# Review of nanobody variants against a bacterial YCII-related domain-containing protein

Target, a bacterial YCII-related domain-containing protein: MLHVVIAHDGTAPGTFERRMKIRPDHMAQGEKMMDAGQFLFGGAIIDGAGKLAGGVLIVDFDSREEIDEWLQEEPYILHKVWDRVEVHPFLVPPQFLSLLPKYAEVSV

Starting nanobody, numbered sequentially along the chain: QLQLVESGGGLVQAGGSMRLSCAASGTTSKYNVGWHRQAPGKQRELVAKIYKEDPYYDDSVKGRFTISRDNTKNTVYLQMNSLKVEDTAVYYCAALVSKYIVEWYWGQGTQVTVSS

A model of the two together, with the target as the first chain:
């Protein structure tokens, strides 16, 4: 099941320092999810001043419960780098879906 | 909305013990629930959390503090043993609520003061 996850960095003082400190743990969680075929694509949100302000992830889990289990252990959420996370069901048109490695076996 | 109310704080001598309670207005069984603390002039930091049946402790409290949860009472406990002066802080209960928006919900805090 495809979902888009839209994460927003907190605005409290020290959030950027925590992001840099926690980044190795966050990247390790993301690598685990990529290896499991659960994290398909993502990137950082940049604000109007050019600073890191959040993230967007396209994820593929078997259920919403599995997404919740990930988010309950997500290092950026646990350490309040991300203050607010939106989770939406997501539809990828066939022409873009075939560009993702997990779905690239047949180009039709 | 989920509400969290802390109790059990106060003054204690170094080496003493204290138990904090966090009463929730609804079930927290699916959520990360735990304790954070804020010492004067410092940022709020994670002390202990429990997710399902898996506790986690900051290294500064490991072996001295125990987190537990009673899902039938919607209550989370922090047993604090061998208290040190550096454990002095406001202790906040927090739950990572997972609905349409995933975000932390916080209690009002309870003061713990450890005197030498």

All structures and binding outcomes described here were predicted by computation, and none was measured.

## Round 1: N32T

Asn32, in the binder's CDR1, hydrogen-bonded to target Gln72 through the backbone of each residue. Predicted binding was improved by N32T, and the substitution was kept. Thr32 preserved those bonds and added another to Gln72, suggesting that a short hydroxyl side chain suited this helical site. Framework Leu46 also came to rest against target His79.

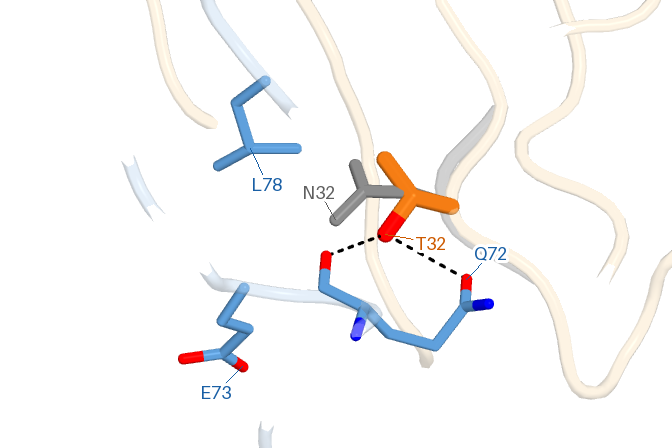
N32T near target Gln72, Glu73 and Leu78, with the old side chain in gray, the new one in orange and target residues in blue. In every panel, a dashed line is a polar contact in that particular model; some don't hold up in repeat predictions, and the text doesn't count them.

## Round 2: L96K

L96K replaced a CDR3 leucine that lay against target Gln72 and Ile77, its backbone bonded to Gln72. Predicted binding was reduced relative to the parent sequence, so Leu96 stayed. The variant could not be placed reliably on the target, although burying a charge beside nonpolar Ile77 would plausibly be costly.

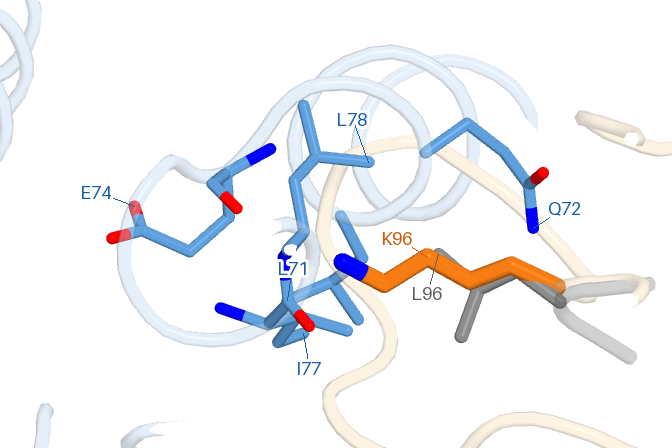
L96K laid onto the parent's pose, near target Leu71, Gln72, Ile77 and Leu78.

## Round 3: K99G

CDR3 Lys99 reached target Arg64 only through a backbone hydrogen bond. K99G greatly improved predicted binding and entered the parent sequence. Gly99 kept that bond, while neighboring Ser98 switched its hydrogen bond from target Asp68 to Gln72. Removing a positive charge near an arginine may have helped, as may the freer backbone of glycine.

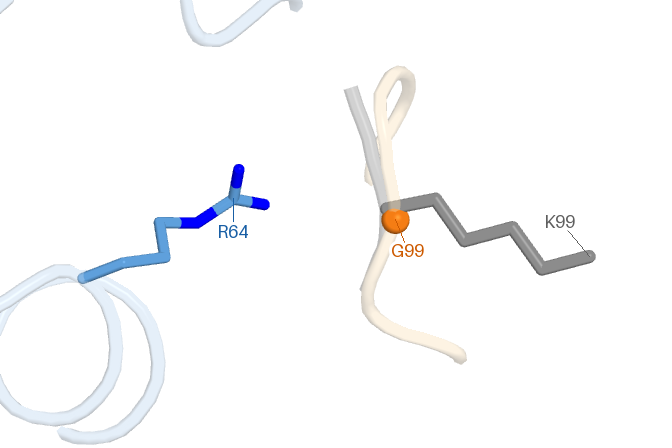
K99G beside target Arg64.

## Round 4: Y100S

Y100S removed a CDR3 ring that leaned on and hydrogen-bonded to target His88, at a position whose backbone paired with that of target Val87. Predicted binding improved, and serine was carried forward. Ser100 retained only the backbone pairing, and framework His36 gained contact with target Lys80. The ring was apparently dispensable, and a smaller residue may have let the loop settle more easily.

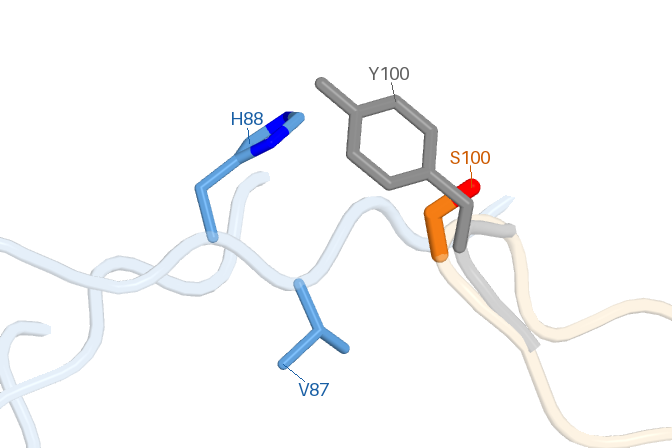
Y100S with target Val87 and His88.

## Round 5: Y51F

In CDR2, Tyr51 rested against target Gln72 and Glu73. With Y51F, predicted binding was reduced, and tyrosine was retained. Phe51 touched the same residues plus Glu69, but the salt bridge from binder Lys49 to Glu73 disappeared. The tyrosine hydroxyl may have helped organize this polar patch.

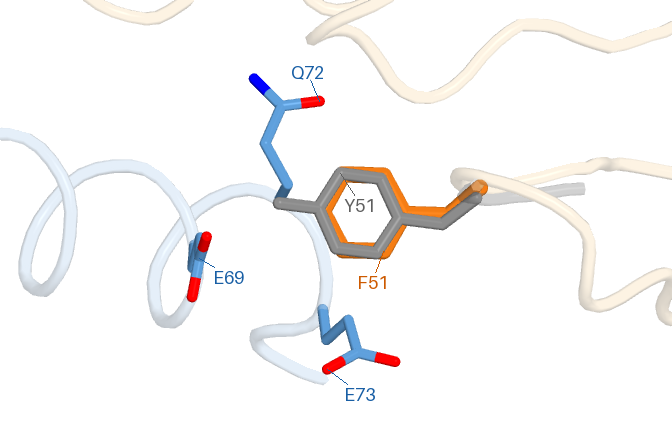
Y51F with target Glu69, Gln72 and Glu73.

## Round 6: S98K

S98K altered the CDR3 serine that hydrogen-bonded to target Gln72. It reduced predicted binding and was dropped. Lys98 lay against target Asp68 and Gln72 without bonding to either. Losing the short polar link probably outweighed new hydrogen bonds elsewhere, from binder Arg44 to target Arg18 and from binder Tyr51 to target Glu69.

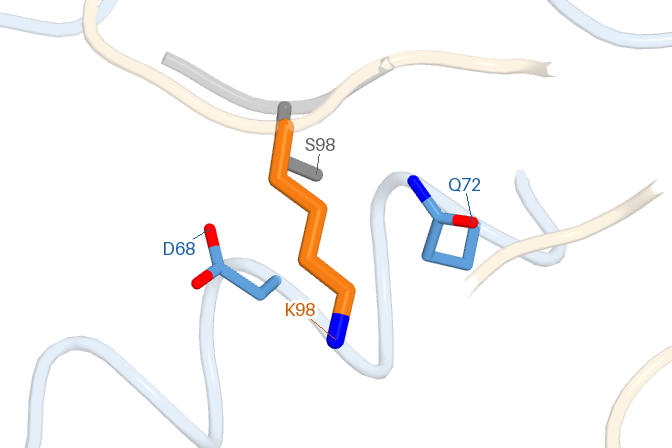
S98K with target Asp68 and Gln72.

## Round 7: Y56W

Tyr56 of CDR2 sat against target His79. Predicted binding was improved with Y56W, which joined the parent sequence. Trp56 met the same histidine, while binder His36 lost its contact with target Lys80. The broader ring may have covered His79 better, though the contacts alone did not explain the gain.

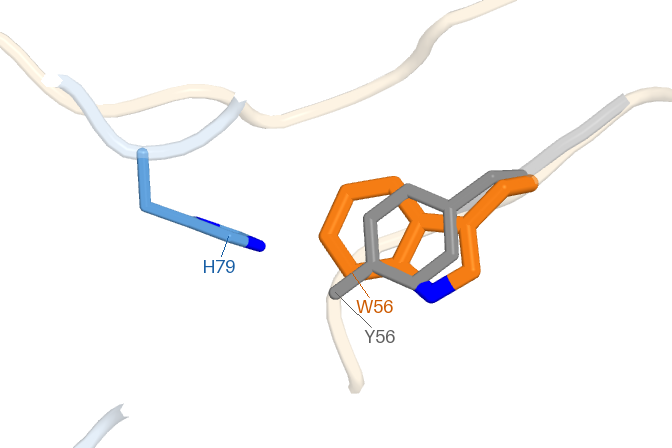
Y56W beside target His79.

## Round 8: Y31H

Y31H changed a CDR1 tyrosine that only grazed target Gln72. Predicted binding was sharply reduced, and Tyr31 stayed. His31 made similarly faint contact, and framework-adjacent Trp104 of CDR3 newly touched target Lys80. Neither observation accounted for the loss; the tyrosine may instead have supported the shape of the binder's loops.

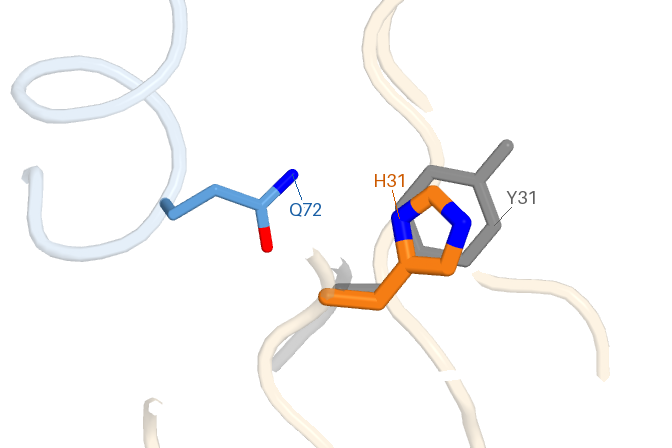
Y31H near target Gln72.

## Round 9: L96F

L96F put an aromatic ring in place of the CDR3 leucine nestled against target Gln72 and Ile77. The result was greatly reduced predicted binding, so the parent sequence stood. As with lysine, no reliable binding arrangement emerged. This site probably required leucine's size and shape as well as its nonpolar character.

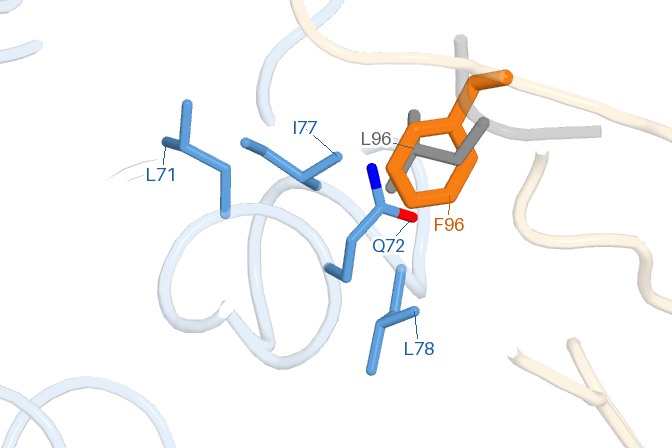
L96F laid onto the parent's pose, near target Leu71, Gln72, Ile77 and Leu78.

## Round 10: W56A

W56A stripped away the CDR2 ring that covered target His79. Predicted binding was essentially unchanged, and Trp56 was retained. Ala56 had no lasting contact with the target, so the His79 contact appeared optional. Because alanine did about as well as tryptophan, ring size was an unlikely explanation for round 7; tyrosine may simply have been unfavorable here.

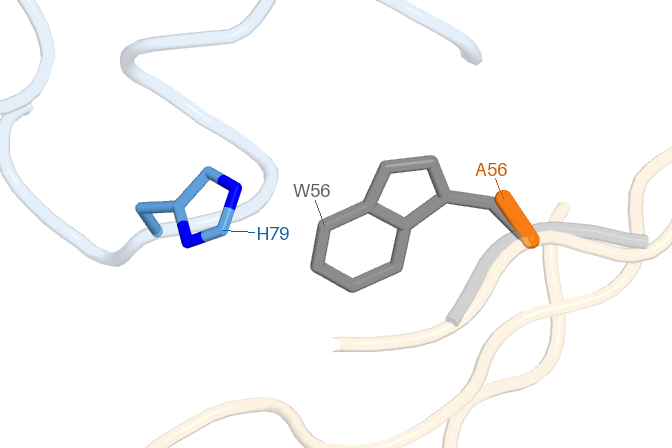
W56A beside target His79.

## Round 11: S100T

CDR3 Ser100 was joined to target Val87 backbone to backbone. S100T left predicted binding about the same and was not adopted. Thr100 made the same hydrogen bond, consistent with a position that worked through its main chain and accepted either small side chain.

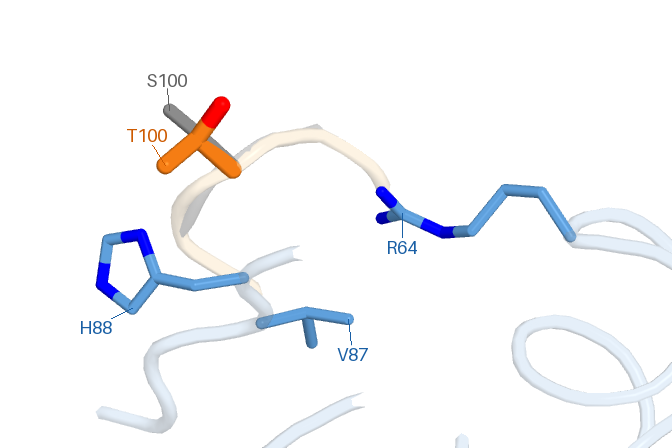
S100T with target Arg64, Val87 and His88.

## Round 12: Y31T

Y31T placed a small polar residue in CDR1, where tyrosine had brushed target Gln72. Predicted binding was reduced, and the substitution was set aside. Thr31 also scarcely reached Gln72, so the contacts again offered no explanation. Together with the histidine result, this hinted at a structural role for Tyr31.

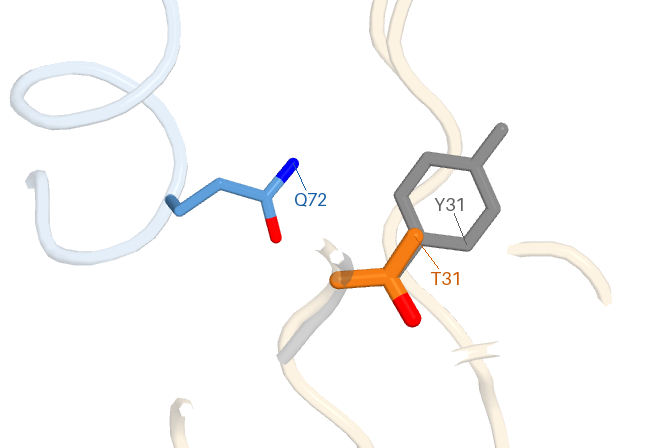
Y31T near target Gln72.

## Round 13: K49R

Lys49 of CDR2 formed a salt bridge with target Glu73. After K49R, predicted binding was effectively unchanged, and lysine remained. Arg49 made the same bridge, suggesting that positive charge mattered more than the shape of the group carrying it.

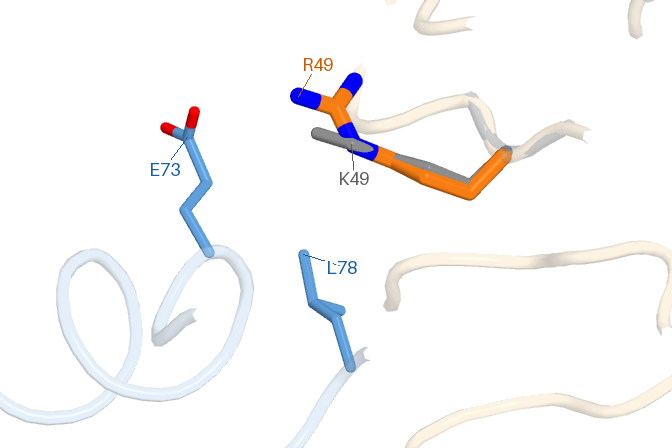
K49R with target Glu73 and Leu78.

## Round 14: Y51E

Y51E introduced an acid where the CDR2 tyrosine lay across target Gln72 and Glu73. It strongly reduced predicted binding and was discarded. Glu51 still touched Gln72, but its negative charge sat close to Glu73, which lost its bridge to binder Lys49. Repulsion probably compounded the loss of the ring.

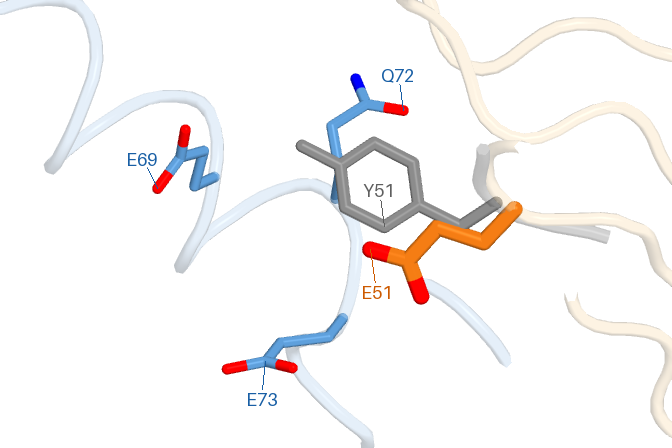
Y51E with target Glu69, Gln72 and Glu73.

## Round 15: K52H

K52H replaced the CDR2 lysine that was salt-bridged to target Glu69. Predicted binding held roughly steady, and the parent sequence kept Lys52. His52 made no persistent target contact. The bridge therefore seemed to contribute little, as is common for charge pairs exposed to water.

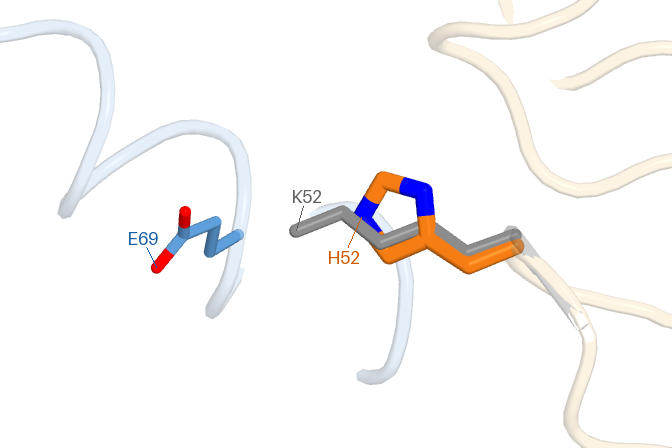
K52H near target Glu69.

## Round 16: Y51I

Y51I exchanged the CDR2 ring over target Gln72 and Glu73 for a branched aliphatic side chain. Predicted binding was much reduced, leaving Tyr51 in place. Ile51 touched both residues, yet binder Lys49 lost its Glu73 bridge and lay against target Leu78. Nonpolar contact alone appeared insufficient to maintain the surrounding polar arrangement.

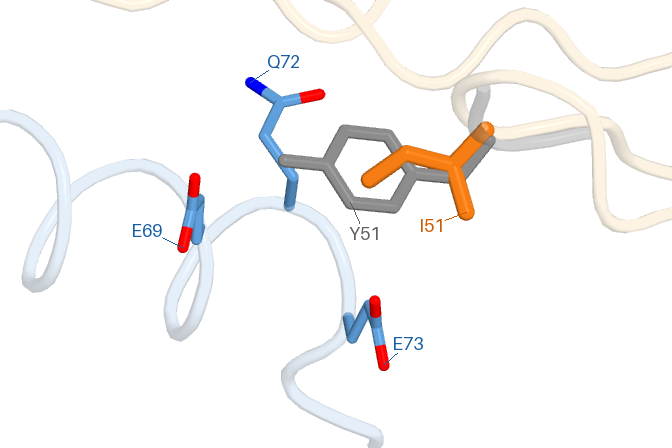
Y51I with target Glu69, Gln72 and Glu73.

## Round 17: I101K

Ile101 in CDR3 lay against Arg84 and Glu86 on a target strand. I101K brought a large reduction in predicted binding and was not kept. Lys101 only skimmed target Val85 and Glu86, with no salt bridge, although binder Val102 gained contact with target Ile77 and Val85. Lost packing was a likely cause, perhaps together with repulsion from Arg84.

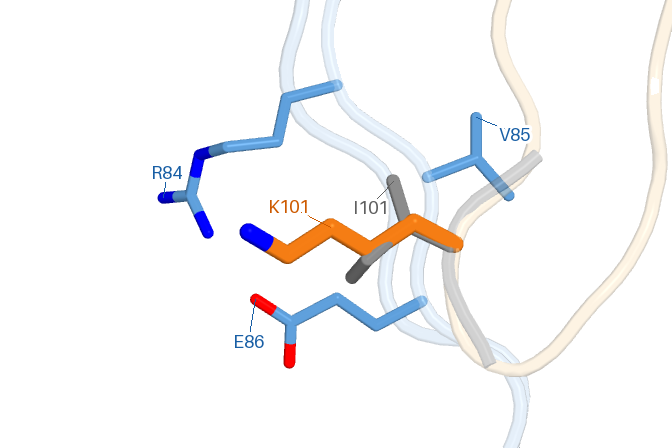
I101K with target Arg84, Val85 and Glu86.

## Round 18: T32I

T32I removed the hydroxyl from the CDR1 residue that hydrogen-bonded to target Gln72. Predicted binding was greatly reduced, so Thr32 stayed. Ile32 touched Gln72 without any hydrogen bond. Binder Lys49 and Tyr51 both lost hold of target Glu73, and binder Leu46 left target His79, suggesting that Thr32 helped position this whole side of the interface.

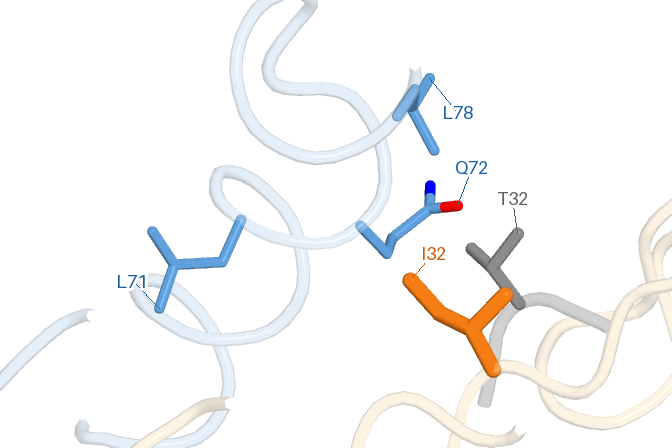
T32I with target Leu71, Gln72 and Leu78.

## Round 19: Y51W

Y51W enlarged the CDR2 ring that contacted target Gln72 and Glu73. Predicted binding was steeply reduced, and tyrosine was kept. Trp51 held those contacts, reached target Glu69 and hydrogen-bonded to Glu73, but binder Lys49 lost its bridge and Leu46 lost its contact with target His79. Every replacement of Tyr51 had broken that bridge, so tyrosine probably fitted best alongside it.

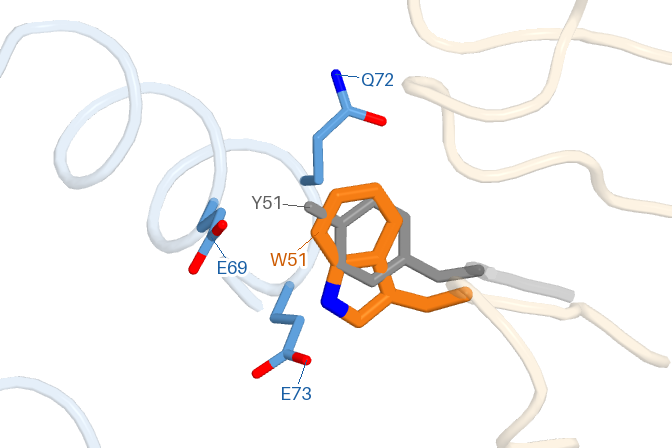
Y51W with target Glu69, Gln72 and Glu73.

## The resulting design and the target's preferences

The best design overall combined N32T, Y56W, K99G and Y100S. Its predicted binding was greatly improved over the starting nanobody, and its interface was modelled with confidence.

Final sequence: QLQLVESGGGLVQAGGSMRLSCAASGTTSKYTVGWHRQAPGKQRELVAKIYKEDPWYDDSVKGRFTISRDNTKNTVYLQMNSLKVEDTAVYYCAALVSGSIVEWYWGQGTQVTVSS

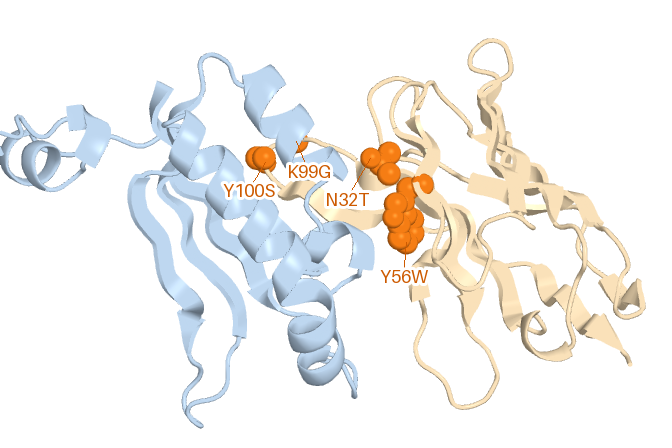
The whole final complex, with the target in pale blue, the binder in pale orange and side chains that differ from the start as orange spheres.

The predictions favored a binder centered on the target's helical surface around Gln72, Glu73 and Ile77. On the binder, that meant small hydrogen-bonding residues at Thr32 and Ser98, leucine at 96, and tyrosine at 51 beside a positive residue at 49, where lysine and arginine served alike.

Toward the target strand from Arg84 to Val87, the predictions favored a CDR3 with glycine at 99, serine or threonine at 100, and nonpolar isoleucine at 101, with the backbones of residues 100 and 102 pairing with the strand. Binder Leu46, Trp104 and Trp106 covered target Leu78 to Lys80, but these, like Val102, were never varied. Binder positions 52 and 56 could give up their contacts at little predicted cost.

The substitutions to avoid, on these predictions, were lysine at 96, 98, 99 or 101, phenylalanine at 96, isoleucine at 32, and every tested replacement of Tyr51 or Tyr31, even though Tyr31 hardly met the target.